# Mutating an antibody Fv against a Parabacteroides RelE/StbE toxin

The target was a RelE/StbE family addiction module toxin from Parabacteroides, or possibly one domain of it. Its site was mostly helical, with an adjoining strand near the N-terminus. All structures and binding effects described here were computed, and none was measured.

Target sequence: MEIIWTDFAKESVLNLLLFIRKCWGDTIAATAWGNIQKDIALLESFPEIGQVYLANKPLDIVIRELVVNKKNKIYYYIRNDKVYIVMAWDTRTNPKTLKRLLLHFFQINNY

Starting Fv: VH: EVQLVESGGGLVQPGGSLRLSCAASGFTISDYSMHWVRQAPGKGLEWVASISFQLGFSSYADSVKGRFTISADTSKNTAYLQMNSLRAEDTAVYYCARAPLPFDKRSGKMLSSYFDYWGQGTLVTVSS VL: DIQMTQSPSSLSASVGDRVTITCRASQSISSYLAWYQQKPGKAPKLLIYSASTLQSGVPSRFSGSRSGTDFTLTISSLQPEDFATYYCQQSIEFPWTFGQGTKVEIK

Structure prediction before any mutation:
Amino acid sequence: MEIIWTDFAKESVLNLLLFIRKCWGDTIAATAWGNIQKDIALLESFPEIGQVYLANKPLDIVIRELVVNKKNKIYYYIRNDKVYIVMAWDTRTNPKTLKRLLLHFFQINNY
Amino acid sequence: EVQLVESGGGLVQPGGSLRLSCAASGFTISDYSMHWVRQAPGKGLEWVASISFQLGFSSYADSVKGRFTISADTSKNTAYLQMNSLRAEDTAVYYCARAPLPFDKRSGKMLSSYFDYWGQGTLVTVSS
Amino acid sequence: DIQMTQSPSSLSASVGDRVTITCRASQSISSYLAWYQQKPGKAPKLLIYSASTLQSGVPSRFSGSRSGTDFTLTISSLQPEDFATYYCQQSIEFPWTFGQGTKVEIK
Repeated sequence: MEIIWTDFAKESVLNLLLFIRKCWGDTIAATAWGNIQKDIALLESFPEIGQVYLANKPLDIVIRELVVNKKNKIYYYIRNDKVYIVMAWDTRTNPKTLKRLLLHFFQINNY
Repeated sequence: EVQLVESGGGLVQPGGSLRLSCAASGFTISDYSMHWVRQAPGKGLEWVASISFQLGFSSYADSVKGRFTISADTSKNTAYLQMNSLRAEDTAVYYCARAPLPFDKRSGKMLSSYFDYWGQGTLVTVSS
Repeated sequence: DIQMTQSPSSLSASVGDRVTITCRASQSISSYLAWYQQKPGKAPKLLIYSASTLQSGVPSRFSGSRSGTDFTLTISSLQPEDFATYYCQQSIEFPWTFGQGTKVEIK
């Protein structure tokens, strides 16, 4: 199944890696990047491996979460035989902010 | 025309230091990532170090960690490899290479990293 | 670290032959695989990126394919200028690693 990176996902991963580098240095940031790439690559063969985070019945969209780097999550959905990566998230951040950002993403992308 | 020109190679004794330069033209190095790849005489290719301006970090092979430092001067459009505490096993041709950014805003796909342009290399010989 | 194992280490072929070189990754690397050609005394030259995408300016007789962790470079009809050493390289994680190389020689 093809993996599609949204612009929001790209920006959120870059922001996450900048934060990791500032906190723990280049080596840990480089490792974190490699782990993100490897875990997302699993979605090619196992697109449903992430737990369901949120289901929107009217839009027929199921948002899934994939744990990476122990404390980070990748949010994605499956549509038209493609996996769309929506954002990377640090699990120590406010969960209300997470839901708001995800819903905003679907609003601006015509869902 | 994209060009990468390495310089700074030469003969050095074990424990010595050298600084390699990679002068880039035909593109802006901060729009890419810059890399050093080496090849010992008669041997295969070995990745040495990378600097990614988009990802904001540098990475090193285990064999050179703590001894080599990759850096760049964007005002001179030049990447560098500072090599300290040189050993005989560091003897190689050192290539500078560039790779595209992993996140291209024009593509919905994750771009794999690959070295689309290489310099001609500079020889470093570490010998008593 | 991800090890990249090429086979064969060397081969002899005639002009016009179909040549196949394989590269196996020690773990999944998705399509994060590139192929390079290197002639003696020269820098490597990119042939294929993302496992199967042909680099601009590379002849169409070169192609790449993936089956799981096995990757194949194919030269459909070998030409005199194709006698070189070929390397695969993974880029899914640091350290980025190359295969040992495959030398293609004229028979």

Numbering runs sequentially along each chain and follows no antibody scheme. Binder residues are labelled heavy or light.

In the starting model, CDR-H3 lay along the target strand at E2 and W5 and reached K10, V13, L14, W33 and Q37 in the helices. CDR-H2 met L14, R21, D26, A29, A30 and W33, while the light chain faced Q37, K38 and E44. Each mutant was built on the incumbent, the best design up to that point, and compared with it.

## 1. Heavy R106S

Heavy R106S left predicted affinity about level. Neither the arginine nor the serine made steady contact with the target from this CDR-H3 position, so the long, charged side chain appeared dispensable. The starting design remained the incumbent.

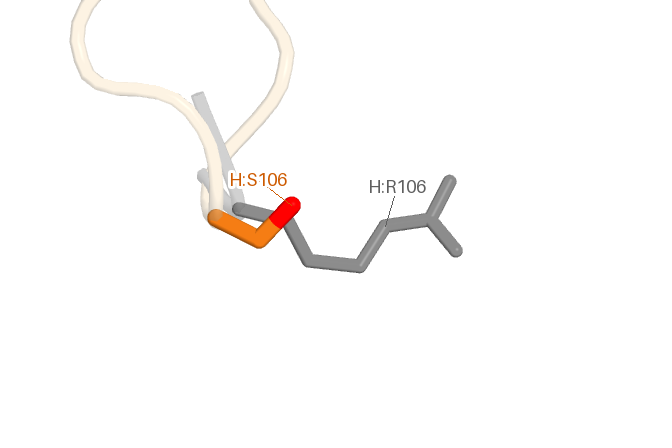
Heavy R106S has no target residue close enough to draw; close-ups show the old side chain in gray, the new one in orange and target residues in blue. Here and below, any dashes link polar atoms that lie close in one sampled model; some don't hold up in repeat predictions, and the text doesn't count them.

## 2. Heavy F57K and light S30R

With heavy F57K and light S30R, predicted affinity fell sharply. Heavy F57, in CDR-H2, had packed against target D26, A29, A30 and W33, and light S30, in CDR-L1, had hydrogen-bonded to target E44. The mutant could not be placed reliably, so its contacts were unknown.

Lysine and arginine might seem natural partners for the acidic D26 and E44. However, lysine lacks the flat, nonpolar face that phenylalanine offers to alanines and a tryptophan. That loss was a plausible cause, though the two mutations could not be judged separately. Both were dropped.

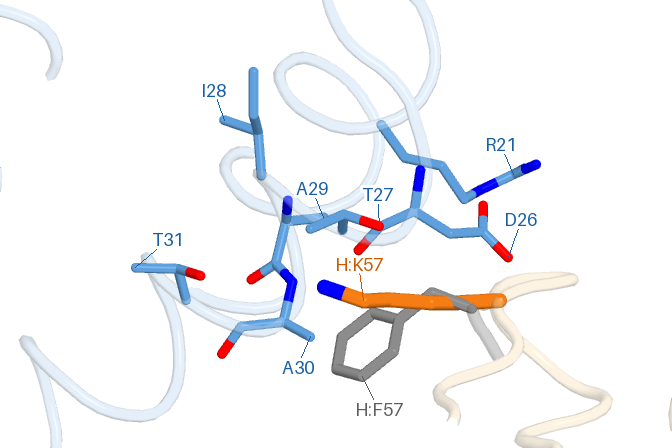
Heavy F57K, with the mutant laid onto the earlier design's pose, is shown beside target R21 and the stretch from D26 to T31.

## 3. Heavy L55R and F57Y

Heavy L55R together with heavy F57Y was expected to hurt badly. Both original CDR-H2 side chains had rested against target W33, and the model found no dependable arrangement for the mutant. Arginine put a charge where leucine had supplied a nonpolar surface, while tyrosine kept the ring but added a hydroxyl that needs a partner if buried. Either could have disturbed the packing around W33, and neither was kept.

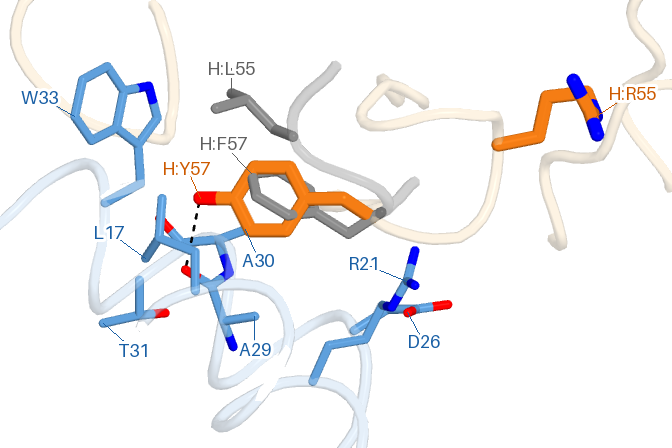
Heavy L55R and F57Y are shown with target residues including L17, R21, D26, A30 and W33.

## 4. Heavy R106S and G108D

Predicted affinity rose when heavy R106S was combined with heavy G108D. Heavy G108, in CDR-H3, had formed a backbone-to-backbone hydrogen bond with W5 on the target strand. The aspartate preserved that bond and added packing against target I4, which glycine has no side chain to provide. Heavy S106 again made no steady contact.

Since R106S alone had changed little, G108D was the likelier source of the gain. Its new contact was packing, with no salt bridge seen, so the charge itself may not have mattered. The double mutant became the incumbent.

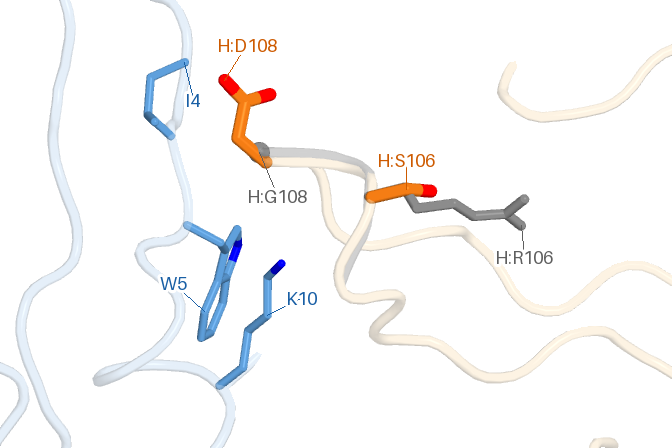
Heavy G108D and R106S are shown with target I4, W5 and K10.

## 5. Heavy G56F and light F94N

The pairing of heavy G56F and light F94N lowered predicted affinity. In CDR-H2, heavy F56 retained the glycine's backbone hydrogen bond to target R21 and gained packing against target L18. In CDR-L3, light F94 had packed against target A30, which the smaller, polar asparagine only grazed.

Losing that nonpolar cover may have outweighed the new contact. Alternatively, the CDR-H2 turn may have needed glycine's backbone freedom. The incumbent stood.

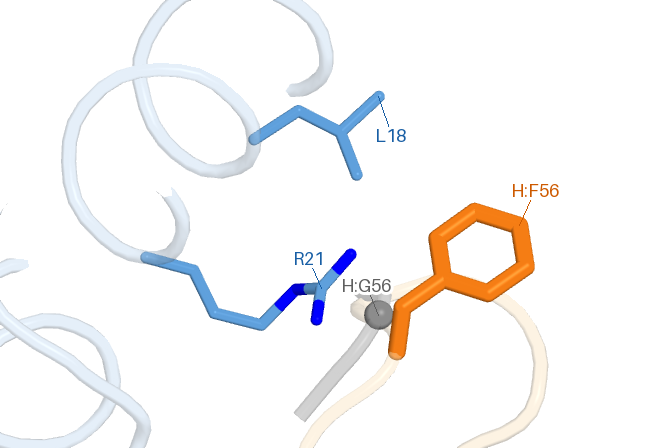
Heavy G56F is shown with target L18 and R21.

## 6. Heavy G56V and D108G

A large fall in predicted affinity followed heavy G56V and D108G. Valine, like phenylalanine before it, reached target L18 and kept the backbone bond to R21. The restored heavy G108 still bonded to target W5 but gave up the packing on I4.

Other CDR-H3 contacts went too: heavy F103 left target V13, and heavy D104 and S107 lost their backbone hydrogen bonds to target K10. This suggested that the loop had shifted, though either mutation could have been responsible. Both were discarded.

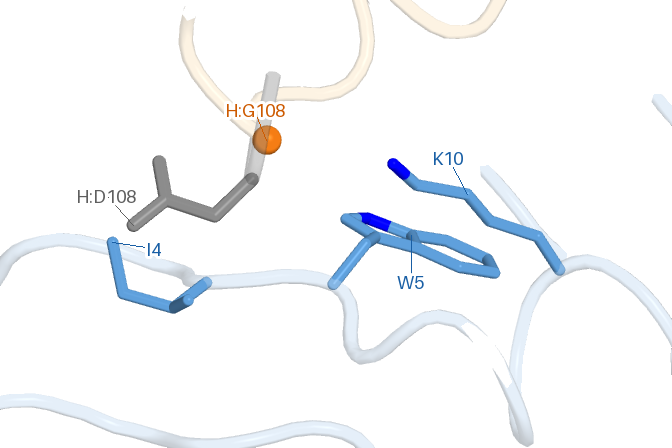
Heavy D108G is shown with target I4, W5 and K10.

## 7. Light I29V

Light I29V was expected to make little difference. This CDR-L1 residue had no steady target contact before or after losing a methyl group. The salt bridge between light R66, in the framework, and target E44 disappeared without an evident cost, hinting that it contributed little. The mutation was not carried forward.

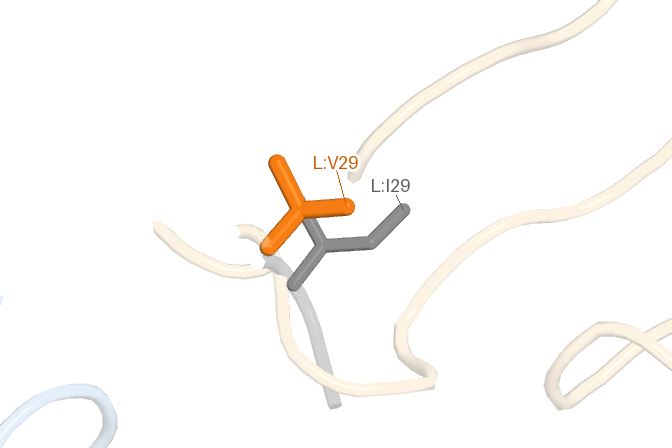
Light I29V is shown with no target residue near enough to be drawn.

## 8. Heavy S112Q

Heavy S112Q was expected to help. Neither serine nor glutamine engaged the target steadily from this CDR-H3 position, so the contacts did not explain the gain. The longer polar side chain may have supported the loop's shape. The bridge from light R66 to target E44 was lost here as well, further evidence that it was expendable. This mutant took over as the incumbent.

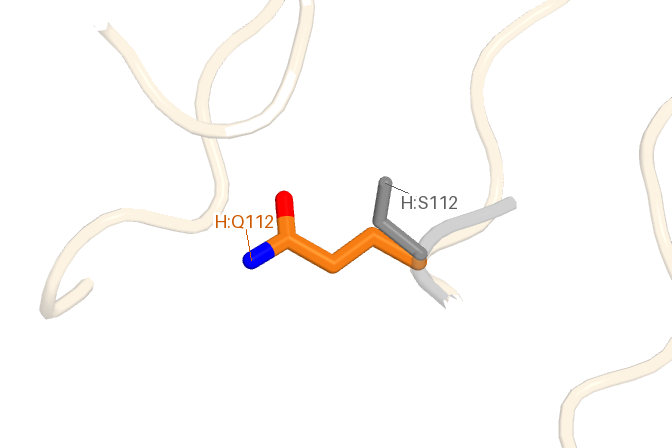
Heavy S112Q is shown without target residues, as none lies close enough.

## 9. Heavy S113A

Predicted affinity fell with heavy S113A, one position further along CDR-H3. Neither residue had a steady target contact that could account for the result. Alanine lacks serine's hydroxyl, so a hydrogen bond within the antibody may have been lost. Heavy S113 was retained.

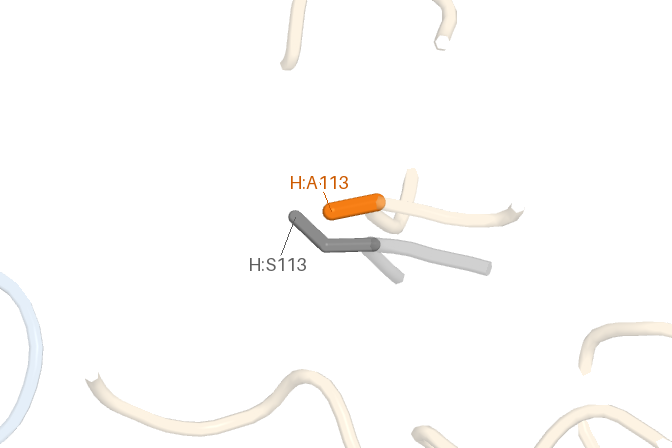
Heavy S113A appears alone, with the target too distant to be drawn.

## 10. Heavy D108G and M110P

Heavy D108G with heavy M110P sent predicted affinity steeply down. Heavy M110 had spanned target W5, W33 and Q37, linking the strand to a helix, whereas proline reached only W5. Heavy G108 lost both the I4 packing and the backbone bond to W5, merely brushing W5 and K10. Heavy P102 also came away from target W33.

Proline is short and restricts the backbone, so it could have pulled the loop out of position. Its share could not be separated from that of the glycine. The incumbent was unchanged.

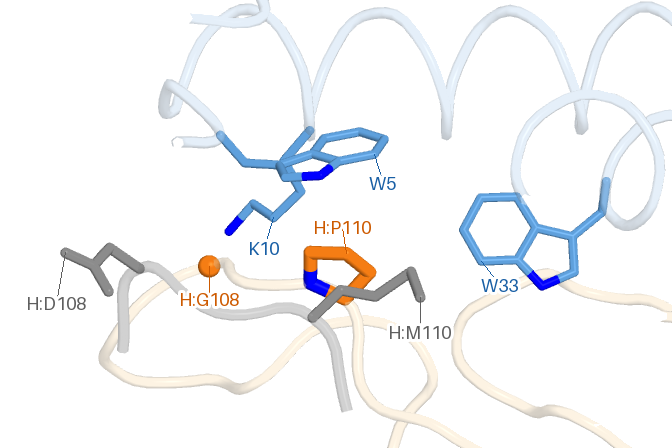
Heavy D108G and M110P, with the old binder laid onto the new pose, are shown beside target W5, K10 and W33.

## 11. Heavy L101E

Heavy L101E raised predicted affinity. The position sat in CDR-H3 just before heavy P102 and F103, but neither leucine nor glutamate touched the target steadily, leaving the gain unexplained by contacts. Glutamate may have suited a solvent-facing spot better, or favored a useful loop conformation. The mutation joined the incumbent.

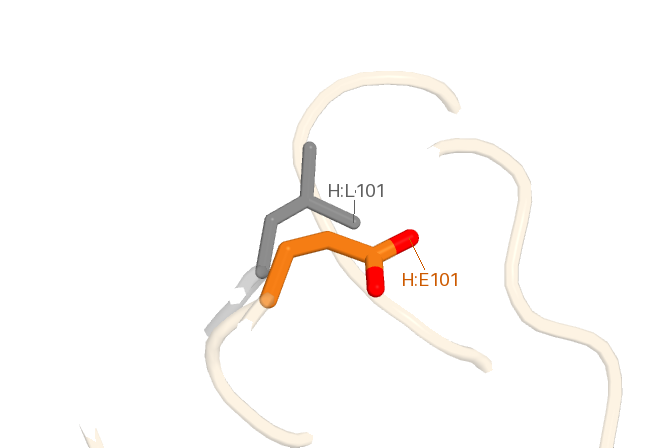
Heavy L101E is shown with no target residue within drawing range.

## 12. Heavy K105R

Predicted affinity held roughly steady with heavy K105R. Lysine and arginine alike only skimmed target D7 and K10 from this CDR-H3 position. The swap preserved the positive charge and produced no salt bridge to D7, consistent with the flat result. Lysine stayed.

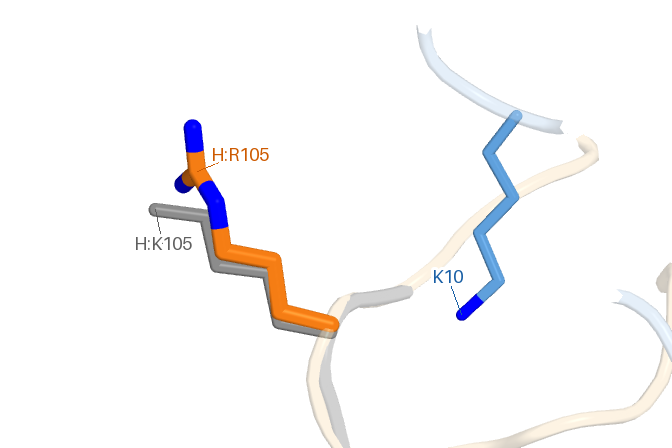
Heavy K105R is shown beside target K10.

## 13. Heavy K109R

Heavy K109R was expected neither to help nor to hurt appreciably. The CDR-H3 lysine had packed against target E2 and formed a salt bridge with it. Arginine kept the bridge and packed against target I4 instead, but also brought its charge near target K82. That repulsion may have offset any benefit, or the shared bridge may simply have mattered most. The incumbent kept its lysine.

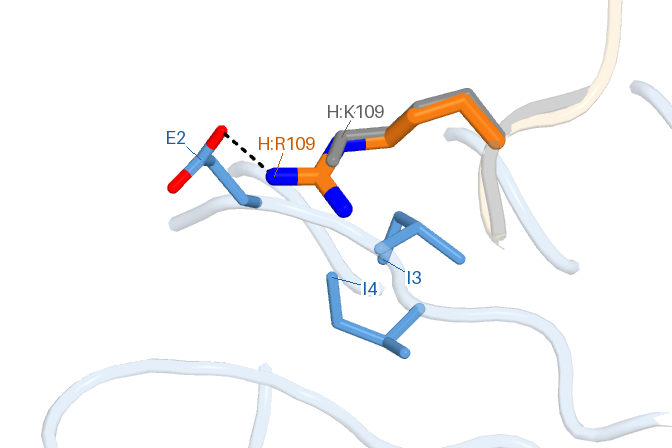
Heavy K109R is shown with target E2, I3 and I4.

## 14. Heavy D104Y and K105Y

Heavy D104Y and K105Y together cut predicted affinity severely. Heavy Y104 maintained the backbone hydrogen bond to target K10, and heavy Y105 packed against D7, K10 and E11, where lysine had hardly made contact. The added packing therefore did not explain the loss. Bulky rings may have been a poor match for this charged patch, or may have strained CDR-H3. Neither mutation was adopted.

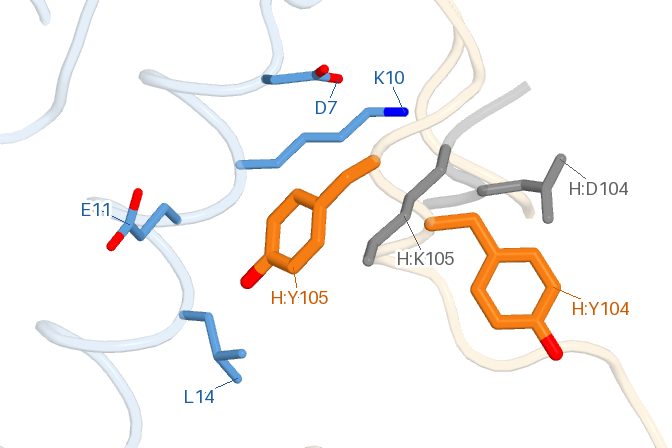
Heavy D104Y and K105Y are shown with target D7, K10, E11 and L14.

## The final design

The best design was mutant 11, carrying heavy L101E, R106S, G108D and S112Q, all in CDR-H3. Its predicted affinity was far above that of the starting Fv, and its interface was modelled with confidence.

Final sequence: VH: EVQLVESGGGLVQPGGSLRLSCAASGFTISDYSMHWVRQAPGKGLEWVASISFQLGFSSYADSVKGRFTISADTSKNTAYLQMNSLRAEDTAVYYCARAPEPFDKSSDKMLQSYFDYWGQGTLVTVSS VL: DIQMTQSPSSLSASVGDRVTITCRASQSISSYLAWYQQKPGKAPKLLIYSASTLQSGVPSRFSGSRSGTDFTLTISSLQPEDFATYYCQQSIEFPWTFGQGTKVEIK

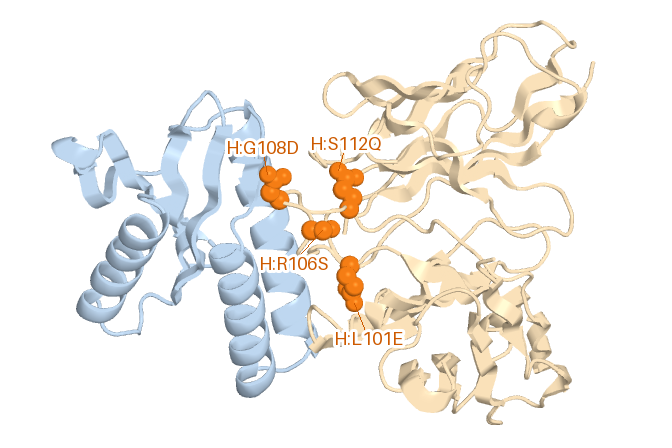
The whole final complex is shown with the target in pale blue, the binder in pale orange and the side chains that differ from the start as orange spheres.

## What this target wants from a binder

The predictions favored nonpolar side chains around target W33, supplied by heavy L55, F57, P102, F103 and M110, with light F94 covering nearby A30. Along the strand, they favored heavy D108 packing on I4 while its backbone bonded to W5, and lysine or arginine at heavy 109 facing E2. The final interface also retained backbone bonds from heavy D104 and S107 to K10, heavy G56 to R21, heavy S58 to D26 and light I92 to Q37, plus the salt bridge from light E93 to K38. The bridge to E44 appeared optional.

Away from the target, the predictions preferred glutamate at heavy 101, glutamine at heavy 112 and serine at heavy 113. They disfavored mutants with positive charges at heavy 55 or 57, larger residues at heavy 56, asparagine at light 94, tyrosines at heavy 104 and 105, a return to glycine at heavy 108, or proline at heavy 110. Each of those losses came from paired mutations, so they warn against the combinations more firmly than against any single residue.